The binder covered a surface of loops and adjoining strands, mixing aromatic and charged side chains, on the laminin G-like domain of an EGF and laminin G domain-containing protein from Acropora millepora.

Target sequence: NTATFVNEDGFIKLEKWSPPSNGVISLFFKTPYEKGVLLYNGMPEKDFFQVEIINETSVGLSYNIGNGVRKIELSLGDKQVNDRSWHHVMIYHNMKVFGFRLDNQEGKHENPLFLKRELNLNNELYVAGYPYDVSKGFVGCIRGLDVNGEVQDLSKLAGEAVFVKSGC

Starting 75-residue minibinder: MKKLSPEEKEKARERFYKRYDALVEAYKKGKVDIEKYKEEVKKRLAKKAGGNESPKEEVDEAVEVFKAYIERLEQ

Co-folded model of the target and the binder:
């Protein structure tokens, strides 16, 4: 259940993220690089979410569920996210919150009561790729991709993709 | 920064997918210069590392994965 994205062009494409009422996506990544989009679903001018490495210490979640773009940026402080060690990220969405976790760091925003609680994302879920700018693709290893409790077979998916290697 | 119109977003997606198809097609016809591709990969990875050169092994791995993929398609 491990894949290596060997350059910025490599990505895996899955069905859009459509949790019924609650949703979680989590994964582990390992990289020496200080930038890269780990997860993306949606369109920039509509509903979307994006998880990306911002710099050598930080990973960020950006999203829009109908009330404008919101951001959660988490930093490991003295530790680096690009130290070639496994780091865990998780996003979650339910009736009350949209949250994000990086290792032991966590942040969340409360959802407005007047907005629909279900996500309405267009297009597909991209892993390690960003469809609007290839140079933002993640390079490195990903394992343990879990979408709403279903662990993805990254080894198999890598064999079907370009620029993606099974294993790490 | 300028917001993208729906038409501009669709064109960006089309360019993204066409880039992959074009690269694969060129490789199948023996028109890809592997050494030039290797140098491009090296430059792109260095930018992602804040300007630091990537280890030779990581650059070589990217090239070998590309070659292996193309060879599978030719079978």
């Amino acid at each position: 259940n491990t894949a290596t994205f060997v350059n910025e062009d490599g990505f895996i494409k899955l069905e859009k993220w459509s949790p019924p009422s609650n949703g979680v996506i989590s994964l582990f990544f390992k990289t020496p690089y200080e930038k890269g989009v780990l997860l993306y679903n949606g369109m920039p001018e509509k509903d979307f979410f994006q998880v990306e490495i911002i710099n050598e210490t930080s990973v960020g979640l950006s999203y829009n569920i109908g009330n404008g773009v919101r951001k959660i940026e988490l930093s490991l402080g003295d530790k680096q996210v690009n130290d070639r060690s496994w780091h865990h990220v998780m996003i979650y969405h339910n009736m009350k919150v949209f949250g994000f976790r990086l290792d032991n760091q966590e942040g969340k925003h409360e959802n407005p009561l007047f907005l629909k609680r279900e996500l309405n994302l267009n297009n597909e879920l991209y892993v390690a790729g960003y469809p609007y700018d290839v140079s933002k693709g993640f390079v490195g290893c990903i394992r343990g991709l879990d979408v709403n409790g279903e662990v993805q077979d990254l080894s198999k998916l890598a064999g079907e993709a370009v620029f993606v290697k099974s294993g790490c | 920064m300028k917001k993208l119109s729906p038409e501009e977003k669709e064109k960006a997606r089309e360019r993204f997918y066409k880039r992959y198809d074009a690269l694969v097609e060129a490789y199948k016809k023996g028109k890809v210069d592997i050494e030039k591709y290797k140098e491009e990969v090296k430059k792109r990875l260095a930018k992602k590392a804040g300007g630091n050169e990537s280890p030779k092994e990581e650059v070589d791995e990217a090239v070998e994965v590309f070659k292996a993929y193309i060879e599978r398609l030719e079978q």

All structures and binding changes described here were computational predictions, not observations. Each round edited the parent sequence, meaning the best binder up to that point, and was judged against it.

## Round 1: L45M

After L45M, the modelled interface was plausibly more stable, and the edit was kept. The starting binder could not be placed reliably, whereas M45, in its second helix, lay against target N7 and Y33. Flexible methionine may have fitted there more easily than branched leucine.

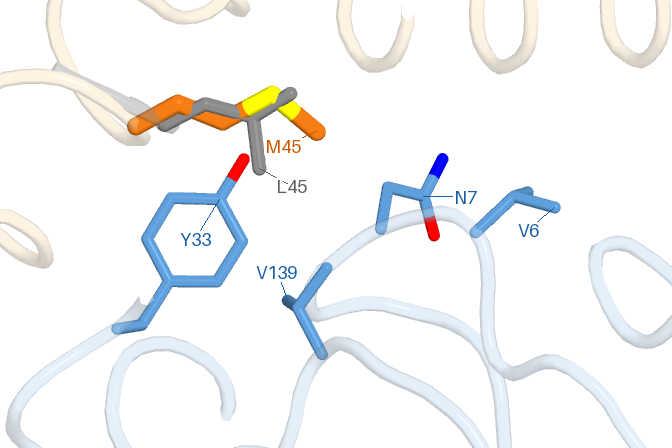
L45M is shown with the old side chain in gray, the new in orange, and target V6, N7, Y33 and V139 in blue. Only one of the repeated predictions is pictured each time, with dashes for its possible hydrogen bonds; the text counts only contacts that most of the models share.

## Round 2: Y17E

Y17E was predicted to strengthen binding and was carried forward. In the binder's first helix, tyrosine had hydrogen-bonded to target E124 and Y126. Glutamate kept the Y126 bond and added a salt bridge to target K13, which probably outweighed repulsion from nearby E124.

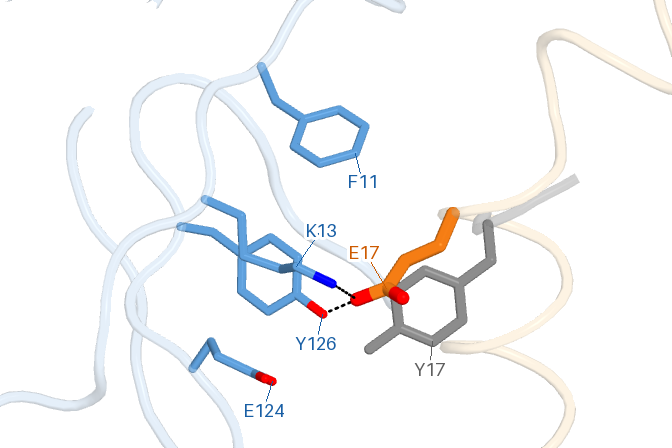
Y17E is shown with target F11, K13, E124 and Y126.

## Round 3: F16L and R19H

The computed outcome of F16L with R19H was a large loss of binding, and both were discarded. In the first helix, binder F16 had nestled among target F11, Y126, G129, Y130, P131 and V134, while binder R19 formed a salt bridge with target D9. The variant had no dependable pose; lost aromatic bulk, lost charge or both could have been responsible.

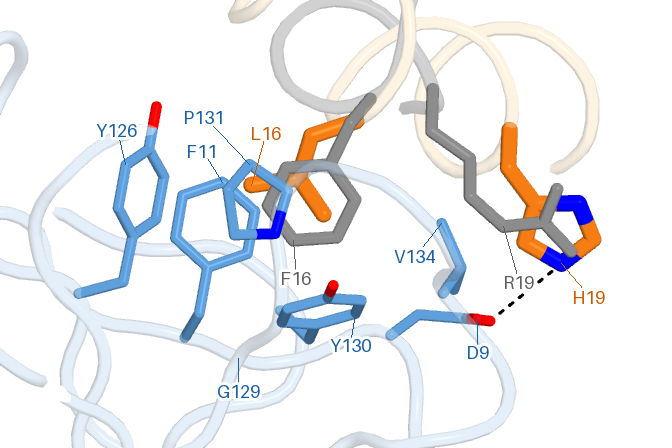
F16L and R19H are shown with target D9, F11, Y126, P131 and V134.

## Round 4: E58D

In the E58D variant, predicted recognition of the target about equalled that of the parent sequence, which was retained. This third-helix position traded a salt bridge with target R84 for a hydrogen bond to target Y33, while binder S54 lost its own bond to Y33. These changes may have cancelled out.

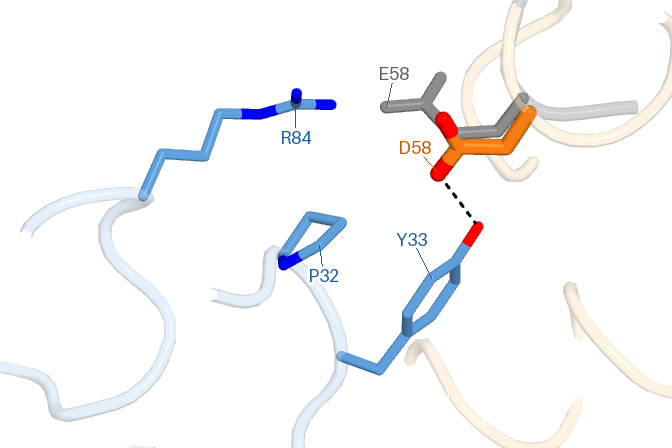
E58D is shown with target P32, Y33 and R84.

## Round 5: E17Q

After E17Q, the interface was predicted to be far less stable, and the edit was dropped. No reliable placement emerged. Glutamine resembles glutamate in shape but is neutral, suggesting that the salt bridge to target K13 mattered.

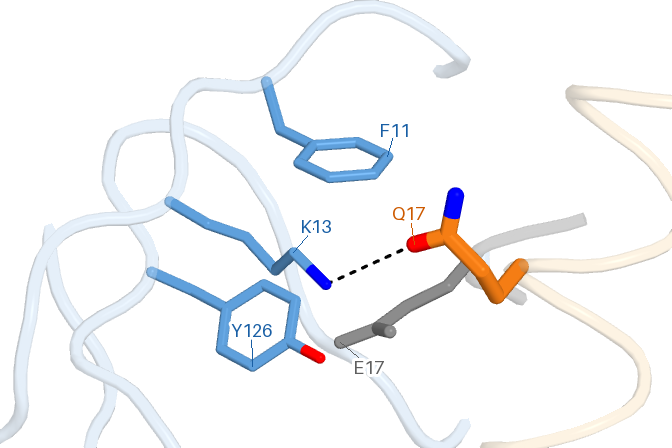
E17Q is shown with target F11, K13 and Y126.

## Round 6: E17M

E17M was predicted to weaken binding and was not kept. Methionine still rested against target K13 but lost the salt bridge and the hydrogen bond to target Y126, again pointing to the carboxylate. The contacts did not establish why it fared less badly than glutamine.

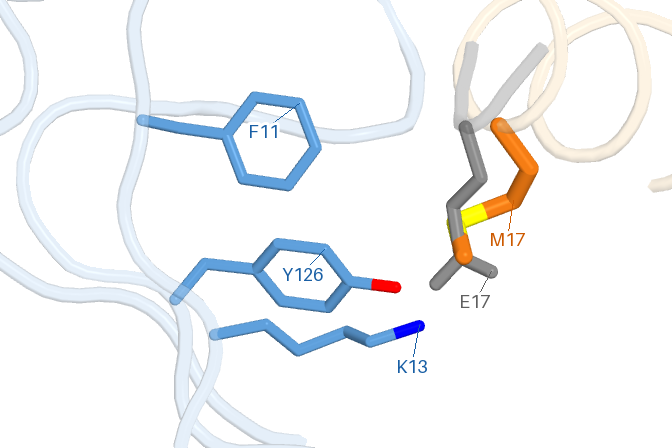
E17M is shown with target F11, K13 and Y126.

## Round 7: Y20P

Y20P brought a large predicted gain in binding and entered the parent sequence. The first-helix tyrosine had contacted target D9, F11, V162 and F163, hydrogen-bonding to the D9 and V162 backbones. Proline kept only the V162 and F163 packing, but binder K9 and A12 now reached target Y132, and binder E17 met target F11 and no longer sat near target E124. Proline usually disturbs helices; here its compactness or a local bend may have let the helix settle more favorably.

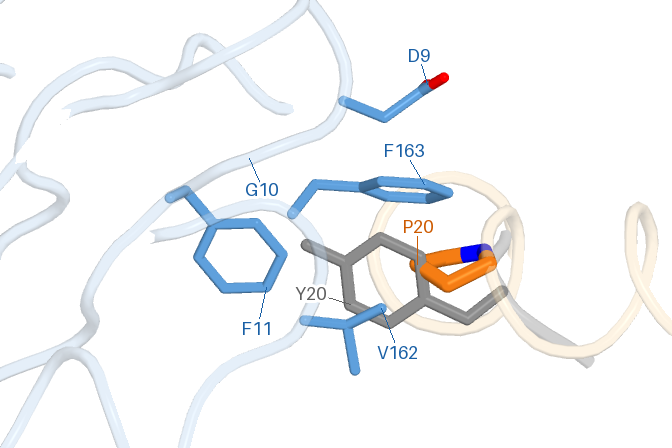
Y20P is shown with target D9, F11, V162 and F163.

## Round 8: R13Y

With R13Y, predicted recognition was far poorer, and the parent sequence stood. From the first helix, binder R13 had hydrogen-bonded to target N123 and Y126 and formed a salt bridge with target E124. Tyrosine, neutral and more rigid, probably could not sustain this network, and the variant's position was uncertain.

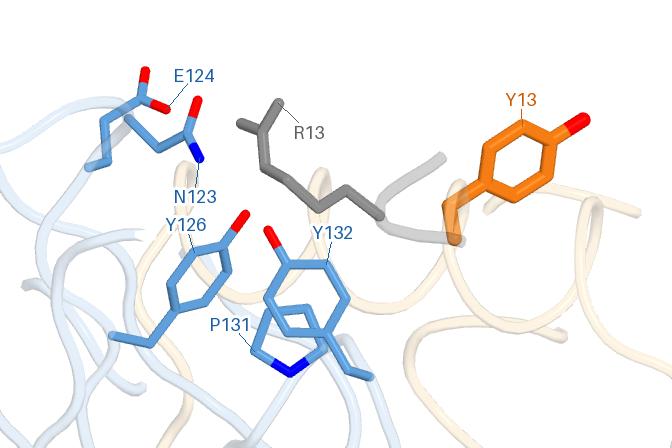
R13Y is laid onto the earlier design's pose, beside target N123, E124, Y126, P131 and Y132.

## Round 9: K9L

After K9L, the modelled interface was about as stable as before, and the edit was not adopted. At this first-helix position, leucine preserved lysine's packing against target M43, P44 and Y132 but lost a hydrogen bond to the P44 backbone. That bond apparently contributed little.

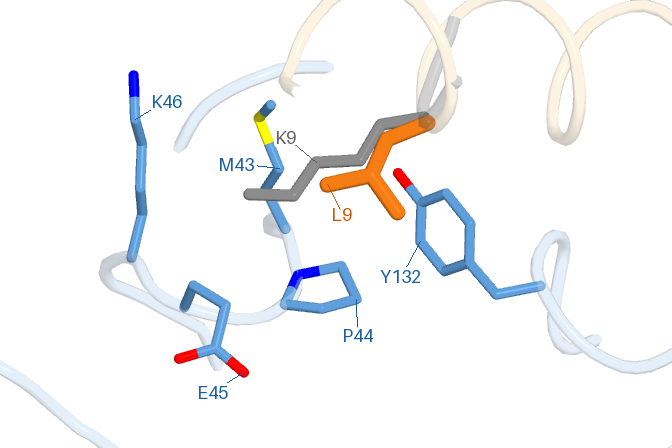
K9L is shown with target M43, P44, E45, K46 and Y132.

## Round 10: A12W and E17Y

Together, A12W and E17Y were predicted to weaken binding greatly and were rejected. The variant could not be positioned with confidence. Tryptophan may have crowded target Y132, against which the small first-helix alanine had sat, while tyrosine removed the charge pairing with target K13. Their effects could not be separated.

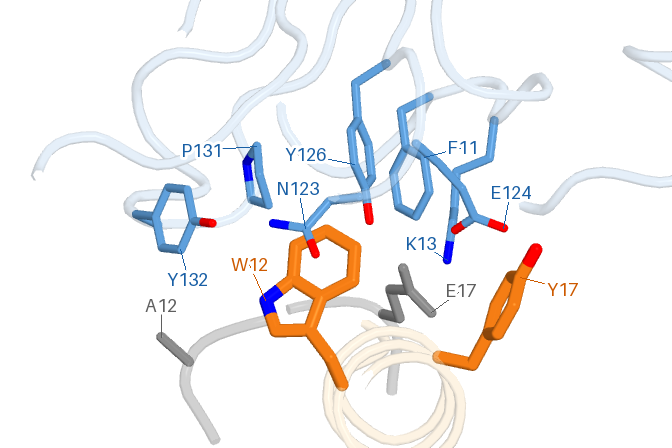
A12W and E17Y are shown with target F11, K13, Y126 and Y132.

## Round 11: K3N

K3N produced no real change in computed binding and was left out. In the binder's N-terminal loop, lysine had leaned on target E45, which asparagine only grazed. This contact therefore seemed dispensable.

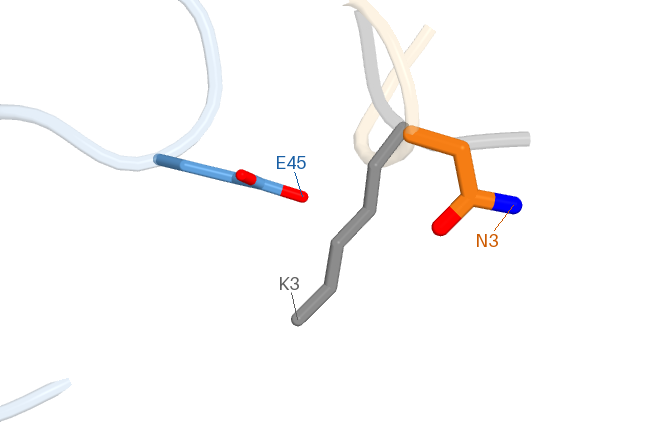
K3N is shown with target E45.

## Round 12: G50H and F66L

With G50H and F66L, predicted recognition was far poorer than in the parent sequence, and neither was kept. Binder H50 hydrogen-bonded to target E34, which the loop glycine had scarcely reached, and third-helix L66 maintained contact with target F163. Elsewhere, binder A12 and R13 lost their packing against target Y132. The local contacts did not explain so large a loss, though glycine's backbone freedom or phenylalanine's bulk may have mattered.

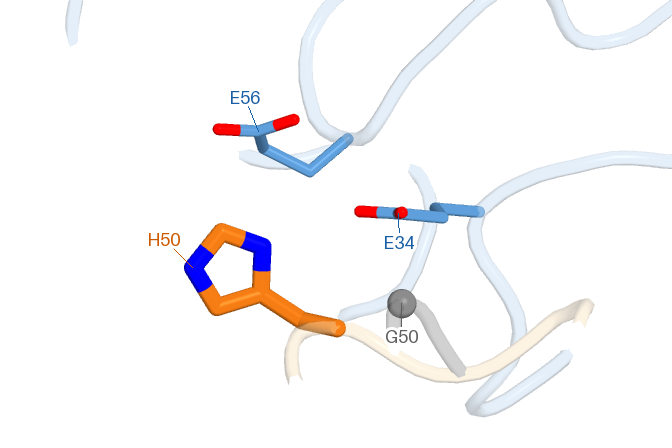
G50H is shown with target E34 and E56.

## Round 13: S54P and E58D

After S54P with E58D, the modelled interface was plausibly more stable, and both were retained. Binder D58 again exchanged the salt bridge to target R84 for a hydrogen bond to target Y33, which binder position 54 only brushed before and after. Binder Y69 gained contact with target F163. Proline may have stiffened the loop preceding D58, but E58D had been neutral in a different parent sequence, so neither edit could be credited alone.

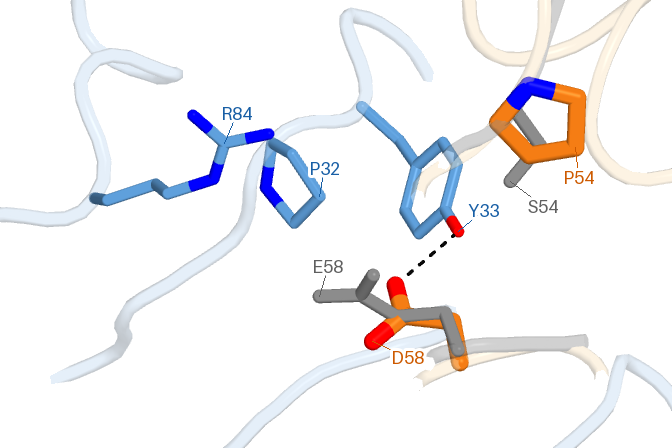
S54P and E58D are shown with target P32, Y33 and R84.

## Round 14: K9L

Repeated on the updated parent sequence, K9L was predicted to leave binding essentially unchanged and was set aside. Leucine again kept the contacts with target M43, P44 and Y132 without the backbone hydrogen bond, suggesting that hydrocarbon packing sufficed there.

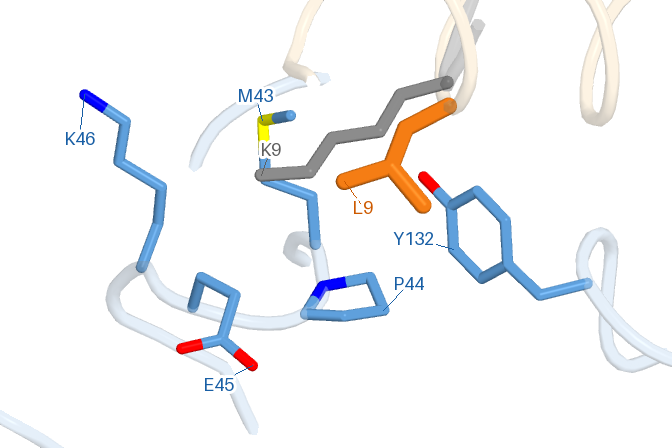
K9L is shown beside target M43, P44, E45, K46 and Y132.

## Round 15: R19Y and R44H

The predicted outcome of R19Y with R44H was a loss of binding, and both were discarded. Binder Y19 lay against target D9, and second-helix H44 hydrogen-bonded to target E8, but the arginines' salt bridges to these residues were gone. This acidic loop probably favored positive partners, although neither edit was tested alone.

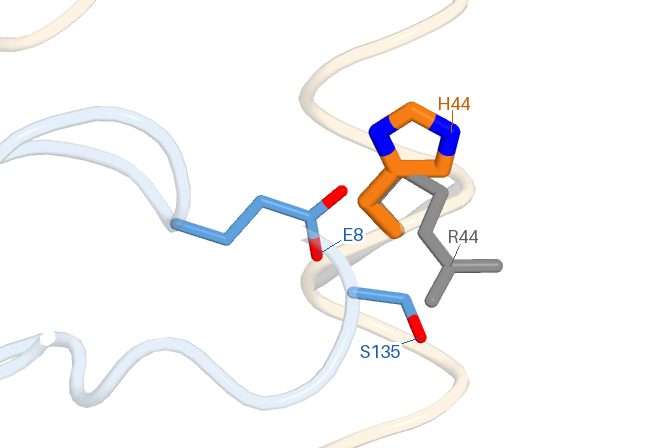
R44H is shown with target E8 and S135.

## What the predictions favored

The best design carried L45M, Y17E, Y20P, S54P and E58D, and was predicted to bind far better than the start, with a confidently modelled interface.

Final sequence: MKKLSPEEKEKARERFEKRPDALVEAYKKGKVDIEKYKEEVKKRMAKKAGGNEPPKEDVDEAVEVFKAYIERLEQ

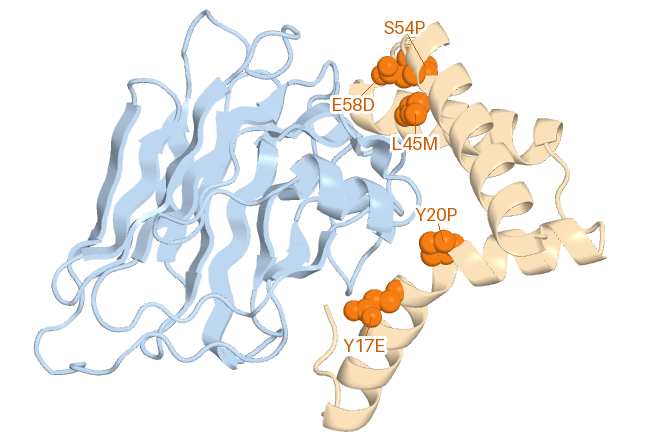
The final complex is shown with the target in pale blue, the binder in pale orange, and side chains differing from the start as orange spheres.

In the binder's first helix, the predictions favored arginine at 13 for target N123, E124 and Y126, glutamate at 17 for target K13, and compact proline at 20 against target V162 and F163. Paired edits suggested, less firmly, keeping binder position 12 small, 16 and 66 aromatic, 50 as glycine, and 19 and 44 positive opposite target D9 and E8. Around target Y33, the favored binder residues were M45 and the combination of P54 with D58. Binder positions 3 and 9 tolerated the uncharged replacements tried. The changes to avoid were chiefly those that removed the charge at binder position 13 or 17.